Q: What surface does this 63-residue minibinder cover on its target, a cysteine-rich CPCC domain-containing protein?

A: Mostly loops, plus a short helical stretch bearing neighbouring tryptophans. The structures and binding changes discussed here are computed, and no measurement confirms them.

Q: The target sequence is: MRDQRNQDQDVGTPEHRQATLPAEITDAAAGAEAVVFVCATCSVPLTGPLTRLPEVPEAPYYAWWDADEPGPSPATVPSGCYAVETEPYGGPLVVAQAPGPVMPRHGGHWNVEGKPLVSQGPRGNIVINPDDARGLELQHASPACCGATPDGGMNQLCACGTLVATLCSDCCLPYELHLSAEHVRAVRP

The starting binder is: MFEHLSLMQLNYSLERLVKEAKKSMTPEERAEADRIADEATASGKKEDLVAALEYLRDEYFRR

Predicted structure:
């Protein structure tokens, strides 16, 4: 008889998480049971139950130039899941001495003078499918760009008025929501 | 089409276009696409990124 027991308890031990620098965390990092993310300021749930992935997945390929209609790319993180990104993401952007990413795992970014820019945005973010956000009022970027972009920094407000996340929903960019680890907390459902 | 995109959108679009175009390329075409994309990215200039995107789209994705 094939026993499923050895797969039901895939408990990620803390030693594998690679969340090297500050702030990380706690139960959300363990990869155990599902967790709900709530606003750290007012405790309203911002997601339903989500299960941790060991790393941020490769964004699905999407050829926006072939799309029949404008719309966001397929989400980087599957519905019902989250991952932790240890590198900074999005704005504010600053001029750097050497190239580095604005969106981790993707190529560099430069200003109009050709100088490299890097992110000083939030780090340790919880990355989710934007469709899994709840109780969060999403602010959209200018319609000229077909969605929100991360280069201006956090753009998602909790109903209590606190900025808690950076949405990237532009049809030319990866579809991701980065919850700031300083502005959200993981709780068990 | 590409002229209204920001540098961030252009860099990402070029990365994705090259990745898809390479699926149907010979090794020589892949080397040329990489060279074109690398030169445009290294310049950091919007017009160079737009030109690279238009060339690669037209060469490998237009009917």

With Ser13Leu, Arg16Met and Thr41Phe together, is it predicted to bind more weakly or more strongly?

A: Probably neither; the prediction is roughly equal. In the first helix, Leu13 loses serine's hydrogen bond to target Trp64. Met16 still rests on target Tyr61 but gives up arginine's salt bridge to Glu58 and hydrogen bond to the Ala59 backbone. In the second helix, Phe41 loses contact with target Trp110. These losses don't explain the tie. The starting design remains the current lead.

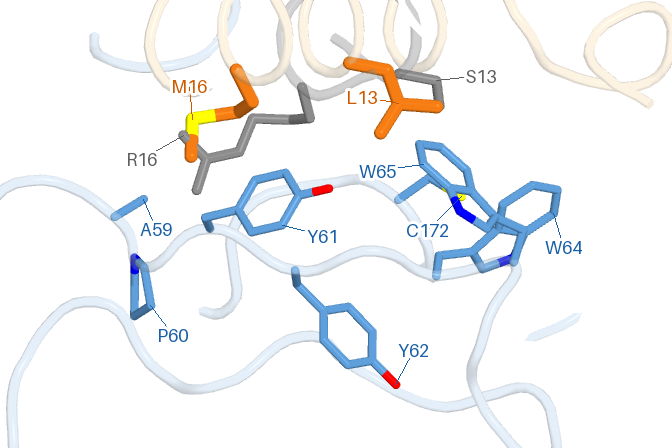
Arg16Met and Ser13Leu near target Tyr61, Trp64 and Cys172, with old side chains gray, new ones orange and target residues blue. These views use one predicted model apiece and draw its polar contacts as dashes; the discussion ignores those that don't recur across predictions.

Q: Is complex formation favoured or disfavoured by Met8Val, Ser13Val and Arg16Gln?

A: Disfavoured, in the prediction, with no reliable placement of the binder. In the current lead, Met8 of the first helix nestles among target residues including His109, Pro150 and Leu173. Short, branched valine may not reach them, but the other mutations also remove polar partners, so the cause is unresolved. None is kept.

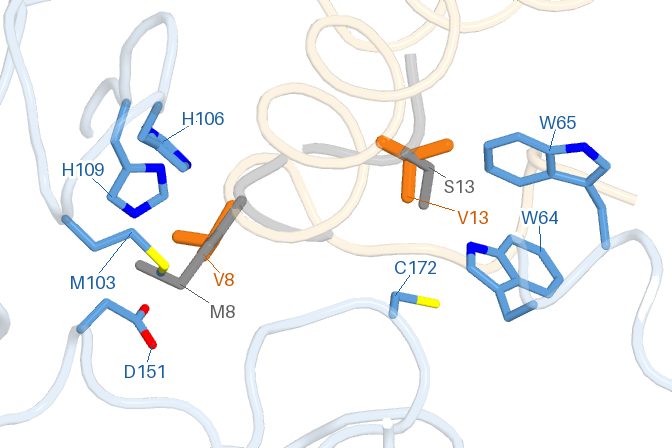
Met8Val and Ser13Val near target Trp64, His109 and Asp151.

Q: Could you say whether Asn11Phe is favourable for predicted binding?

A: Yes, it is predicted to be favourable. Asn11, in the first helix, hydrogen-bonds to the target's Gly108 backbone and touches Trp110. Phenylalanine lies against both His109 and Trp110. Packing against these rings apparently outweighs losing that bond and Met8's backbone bond to target His109. This becomes the current lead.

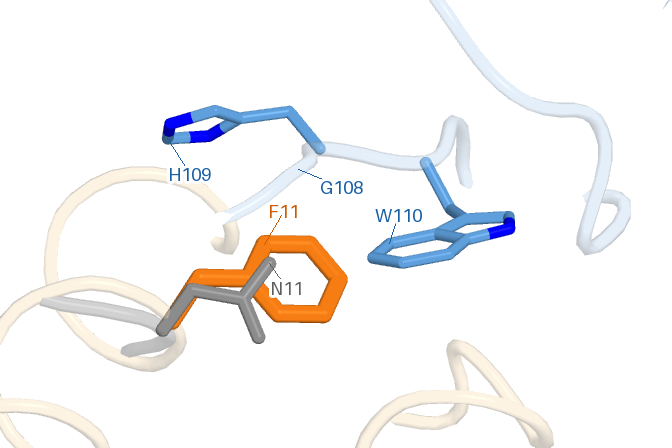
Asn11Phe beside target Gly108, His109 and Trp110.

Q: Is the Glu15Tyr variant expected to bind more weakly or more strongly than that lead?

A: Much more weakly, the prediction suggests. Glu15, in the first helix, hydrogen-bonds to target His106 and the Gly107 backbone. With tyrosine, no dependable pose emerges; its ring may be too bulky for this loop. Glu15 stays.

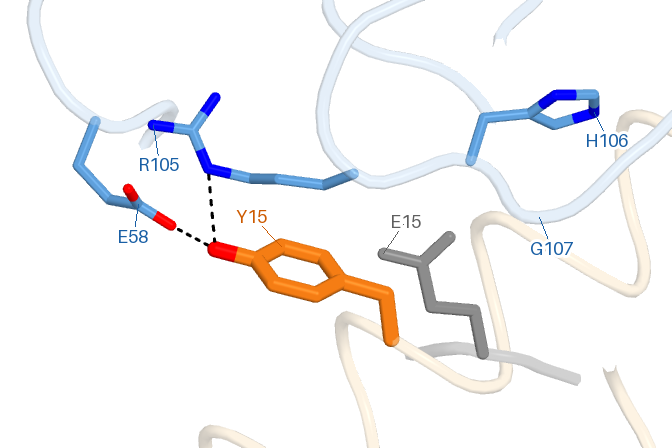
Glu15Tyr beside target Arg105, His106 and Gly107.

Q: Do Ser13Asn, Thr41Ser and Phe61Tyr favour or disfavour the complex?

A: They are predicted to favour it. Asn13 keeps the hydrogen bond to target Trp64, packs against it, and also bonds to the Cys172 backbone. Ser41 preserves contact with target Trp110. In the binder's third helix, Phe61 only grazes target Trp65, whereas tyrosine, with its added hydroxyl, hydrogen-bonds to Trp65 and Asp66. The credit cannot be divided, and all three enter the current lead.

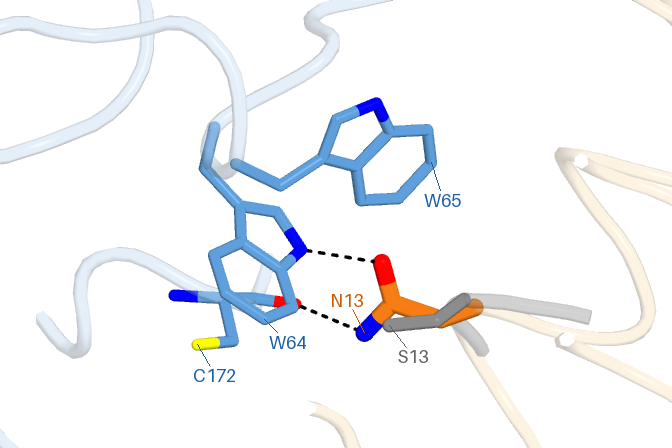
Ser13Asn beside target Trp64, Trp65 and Cys172.

Q: Is Asn13Ala a favourable change?

A: No, it is predicted to be highly unfavourable. Alanine merely brushes target Trp64 and Trp65, and the bonds to Trp64 and Cys172 vanish. The amide seems important in this lead, although the earlier leucine combination tolerated losing serine's bond. Asn13 stays.

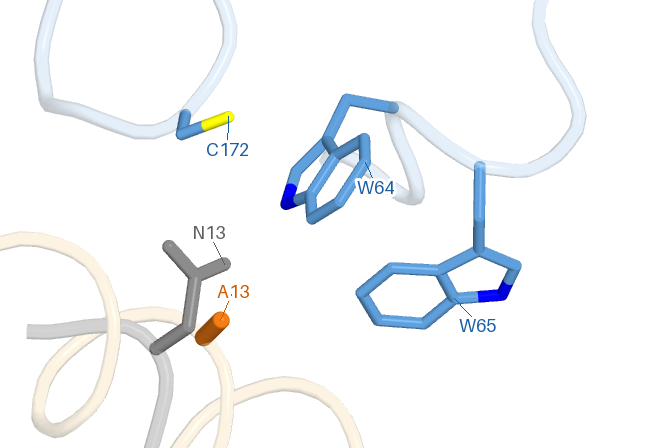
Asn13Ala beside target Trp64, Trp65 and Cys172.

Q: Would Leu5Asn, Met8Gln and Glu20Ala weaken or strengthen the modelled binding?

A: They are predicted to weaken it greatly, and the pose becomes uncertain. In the current lead, Leu5 in the opening loop packs against target Trp64 and Cys172, and Glu20 in the first helix against target Tyr61. Polar amides plausibly suit the greasy sites of Leu5 and Met8 poorly, while alanine shortens the reach at 20. No single mutation can be blamed, and all are dropped.

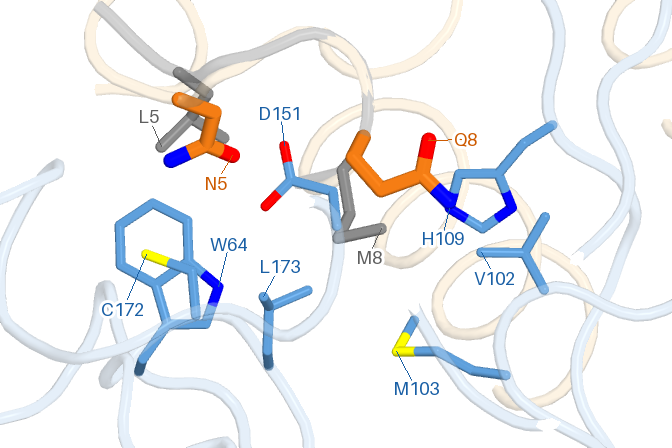
Met8Gln and Leu5Asn, laid onto the earlier design's pose, near target Trp64, His109 and Leu173.

Q: Is complex formation favoured or disfavoured by Met1Leu, Arg16Trp and Ser41Met?

A: It is strongly disfavoured in the model. Leu1 adds target Trp64 to methionine's contact with Trp65. Trp16 spreads over target Tyr61, Tyr62, Ala63 and Trp65 but loses the bond to Ala59. Met41 leaves target Trp110, while binder Leu5 and Leu7 lose target Cys172 and Val112, respectively. The added packing apparently fails to compensate, and the current lead stands.

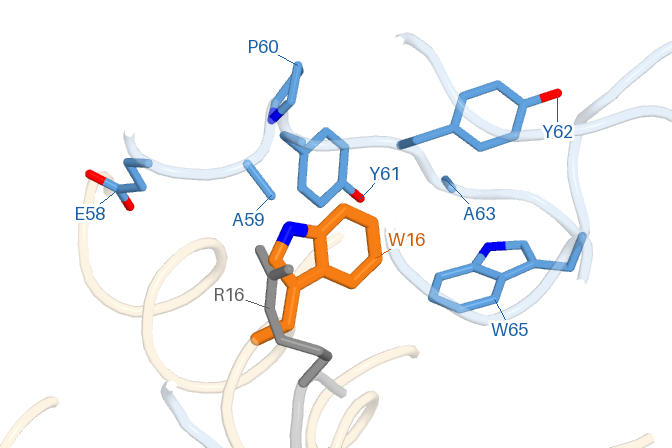
Arg16Trp near target Ala59, Tyr61, Tyr62 and Trp65.

Q: Could you say whether Leu5Ala is predicted to help binding?

A: No, it is expected to hurt badly. Leucine reaches target Trp64 and Cys172, while alanine holds no lasting contact. This lone mutation suggests that the site needs a sizeable hydrophobic side chain. Leu5 stays.

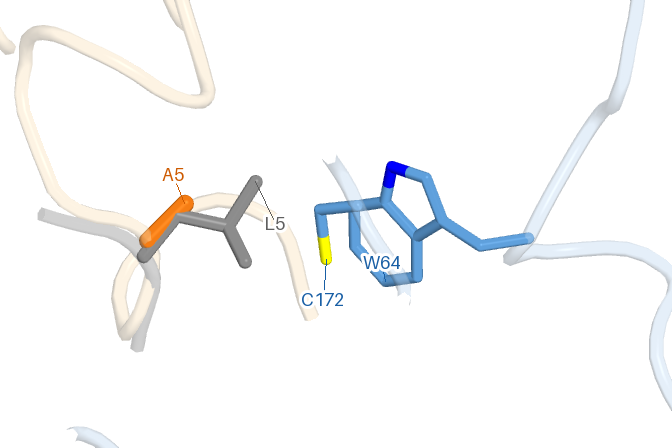
Leu5Ala beside target Trp64 and Cys172.

Q: Is the variant with Leu5Val, Gln9Met and Arg16Tyr predicted to bind more weakly or more strongly?

A: Far more weakly, by prediction. Val5 scarcely reaches target Trp64. Met9, in the first helix, keeps glutamine's packing on target Cys172 and Leu173 and adds Trp64, but loses the hydrogen bond to Asp170. Tyr16 retains target Tyr61 without bonding to Ala59, and binder Tyr61 loses its bond to target Trp65. Any of these could contribute. The current lead is unchanged.

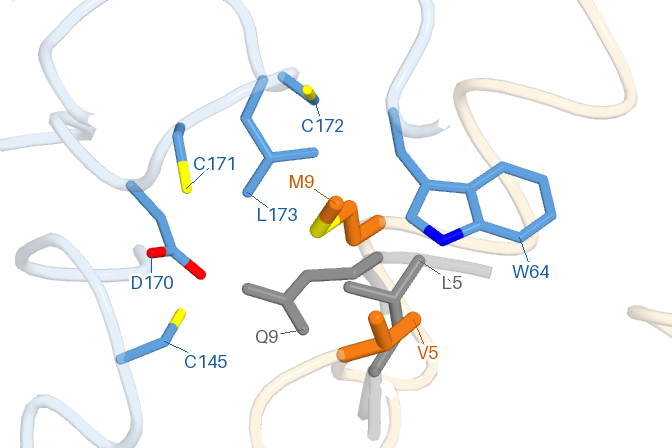
Gln9Met and Leu5Val near target Trp64, Asp170 and Cys172.

Q: Do Glu15Met, Glu20Gln and Ser43Pro favour or disfavour the complex?

A: They strongly disfavour it, according to the model. Glu15 by now only skims the target's His106 loop, and Met15 packs on His106. Gln20 keeps contact with target Tyr61. Pro43 loses serine's faint contact with target Gly114 and may distort the second helix, since proline lacks a backbone NH. The binder shifts, and Arg16 loses its bond to target Ala59. The culprit is unclear, and none is kept.

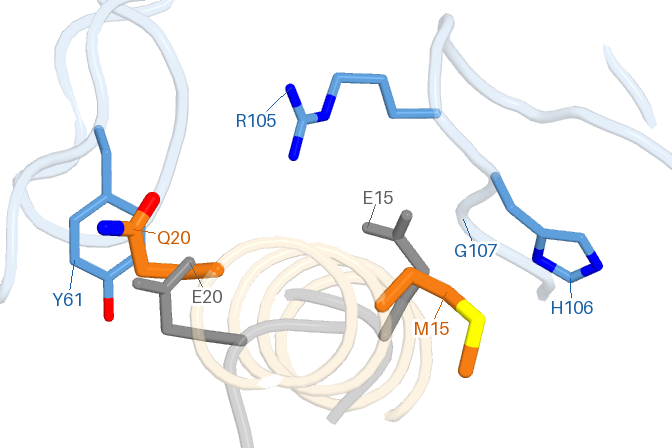
Glu20Gln and Glu15Met near target Tyr61, His106 and Gly107.

Q: Is Asn13His favourable for computed binding?

A: No, it is predicted to be very unfavourable, with no trustworthy pose. Histidine can hydrogen-bond, but its larger ring may not reproduce asparagine's fit between target Trp64 and Cys172. Asn13 stays.

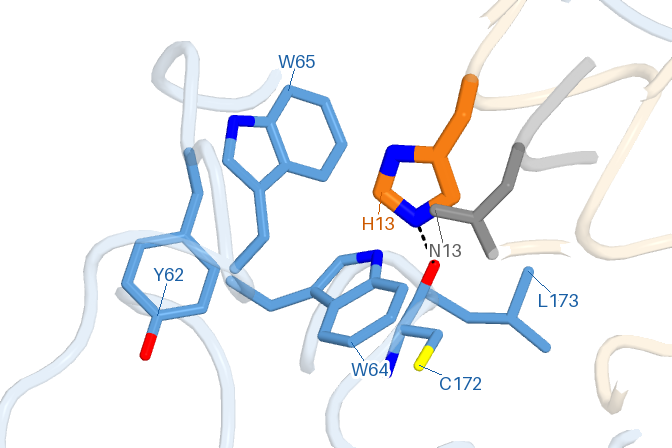
Asn13His near target Trp64, Trp65 and Cys172.

Q: Would the Glu15Asp variant be expected to bind more weakly or more strongly?

A: More strongly, the prediction indicates. Where glutamate only skims the loop, aspartate settles against target His106 and Gly107, though binder Lys19 loses its salt bridge to target Glu58. The same charge on a shorter side chain seems to fit better. This becomes the current lead.

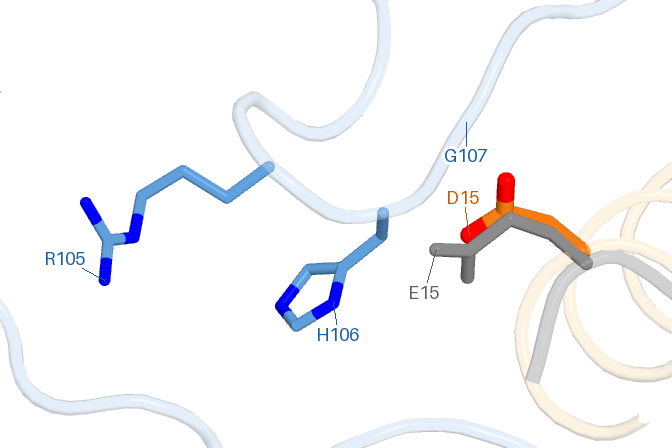
Glu15Asp beside target Arg105, His106 and Gly107.

Q: Is complex formation favoured or disfavoured by Leu17Lys?

A: Heavily disfavoured, the prediction says, and the binder finds no convincing position. Leu17, in the first helix, packs against target Trp65, and a charged side chain may replace that hydrophobic contact poorly. Leu17 stays.

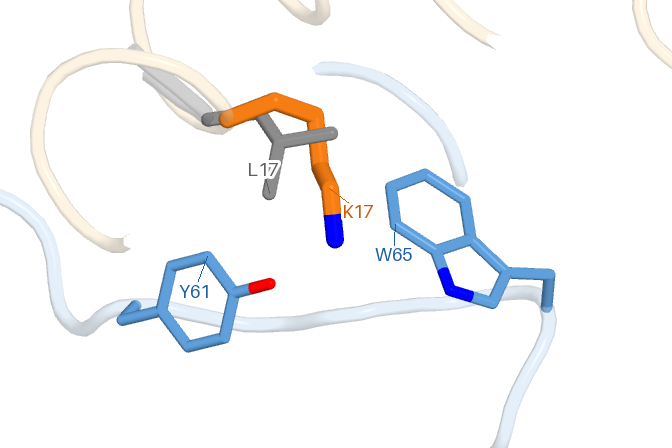
Leu17Lys near target Tyr61 and Trp65.

Q: Could you say whether Met1Pro is favourable?

A: It is predicted to be about neutral. Met1 rests on target Trp65, while proline only brushes Trp64 and Trp65, so this terminal contact seems to matter little. The current lead keeps Met1.

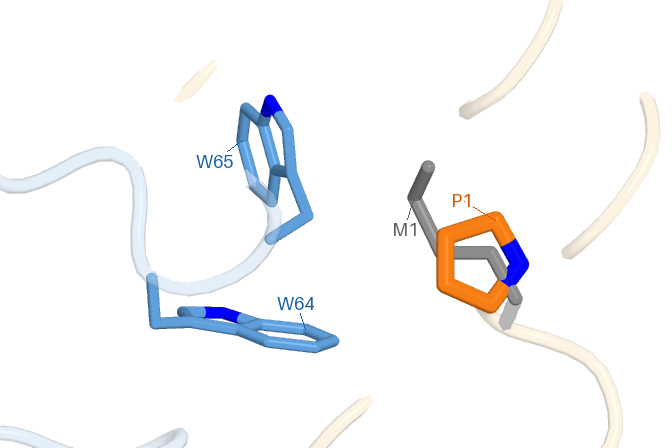
Met1Pro beside target Trp64 and Trp65.

Q: Which design is best overall?

A: The one carrying Asn11Phe, Ser13Asn, Glu15Asp, Thr41Ser and Phe61Tyr. It is predicted to bind far better than the start, with a confidently modelled interface.

Its sequence is: MFEHLSLMQLFYNLDRLVKEAKKSMTPEERAEADRIADEASASGKKEDLVAALEYLRDEYYRR

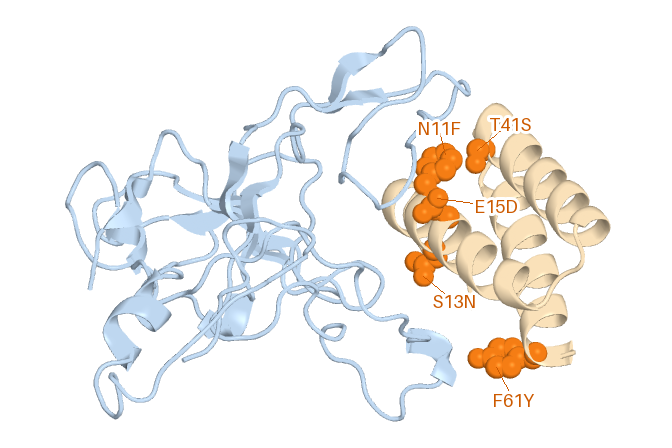
The final complex, with the target pale blue, the binder pale orange and side chains that differ from the start as orange spheres.

Q: What does this target want from a binder?

A: The predictions favour hydrophobic Leu5 and Leu17 against the target's Trp64 and Trp65, respectively, and aromatic Phe11 against its His109 and Trp110. They favour compact polar residues too: Asn13 bridging target Trp64 and Cys172, and Asp15 against target His106 and Gly107.

Other contacts have less direct support. Binder Met8 and Tyr12 pack around target Leu173, Gln9 bonds to target Asp170, and Arg16 to target Glu58 and Ala59. Binder Ser41 touches target Trp110, and binder Tyr61 bonds to target Trp65 and Asp66. These residues are either unaltered or changed only in combinations.

The predictions argue against shrinking binder position 5, putting alanine or histidine at 13, a bulky ring at 15, or lysine at 17.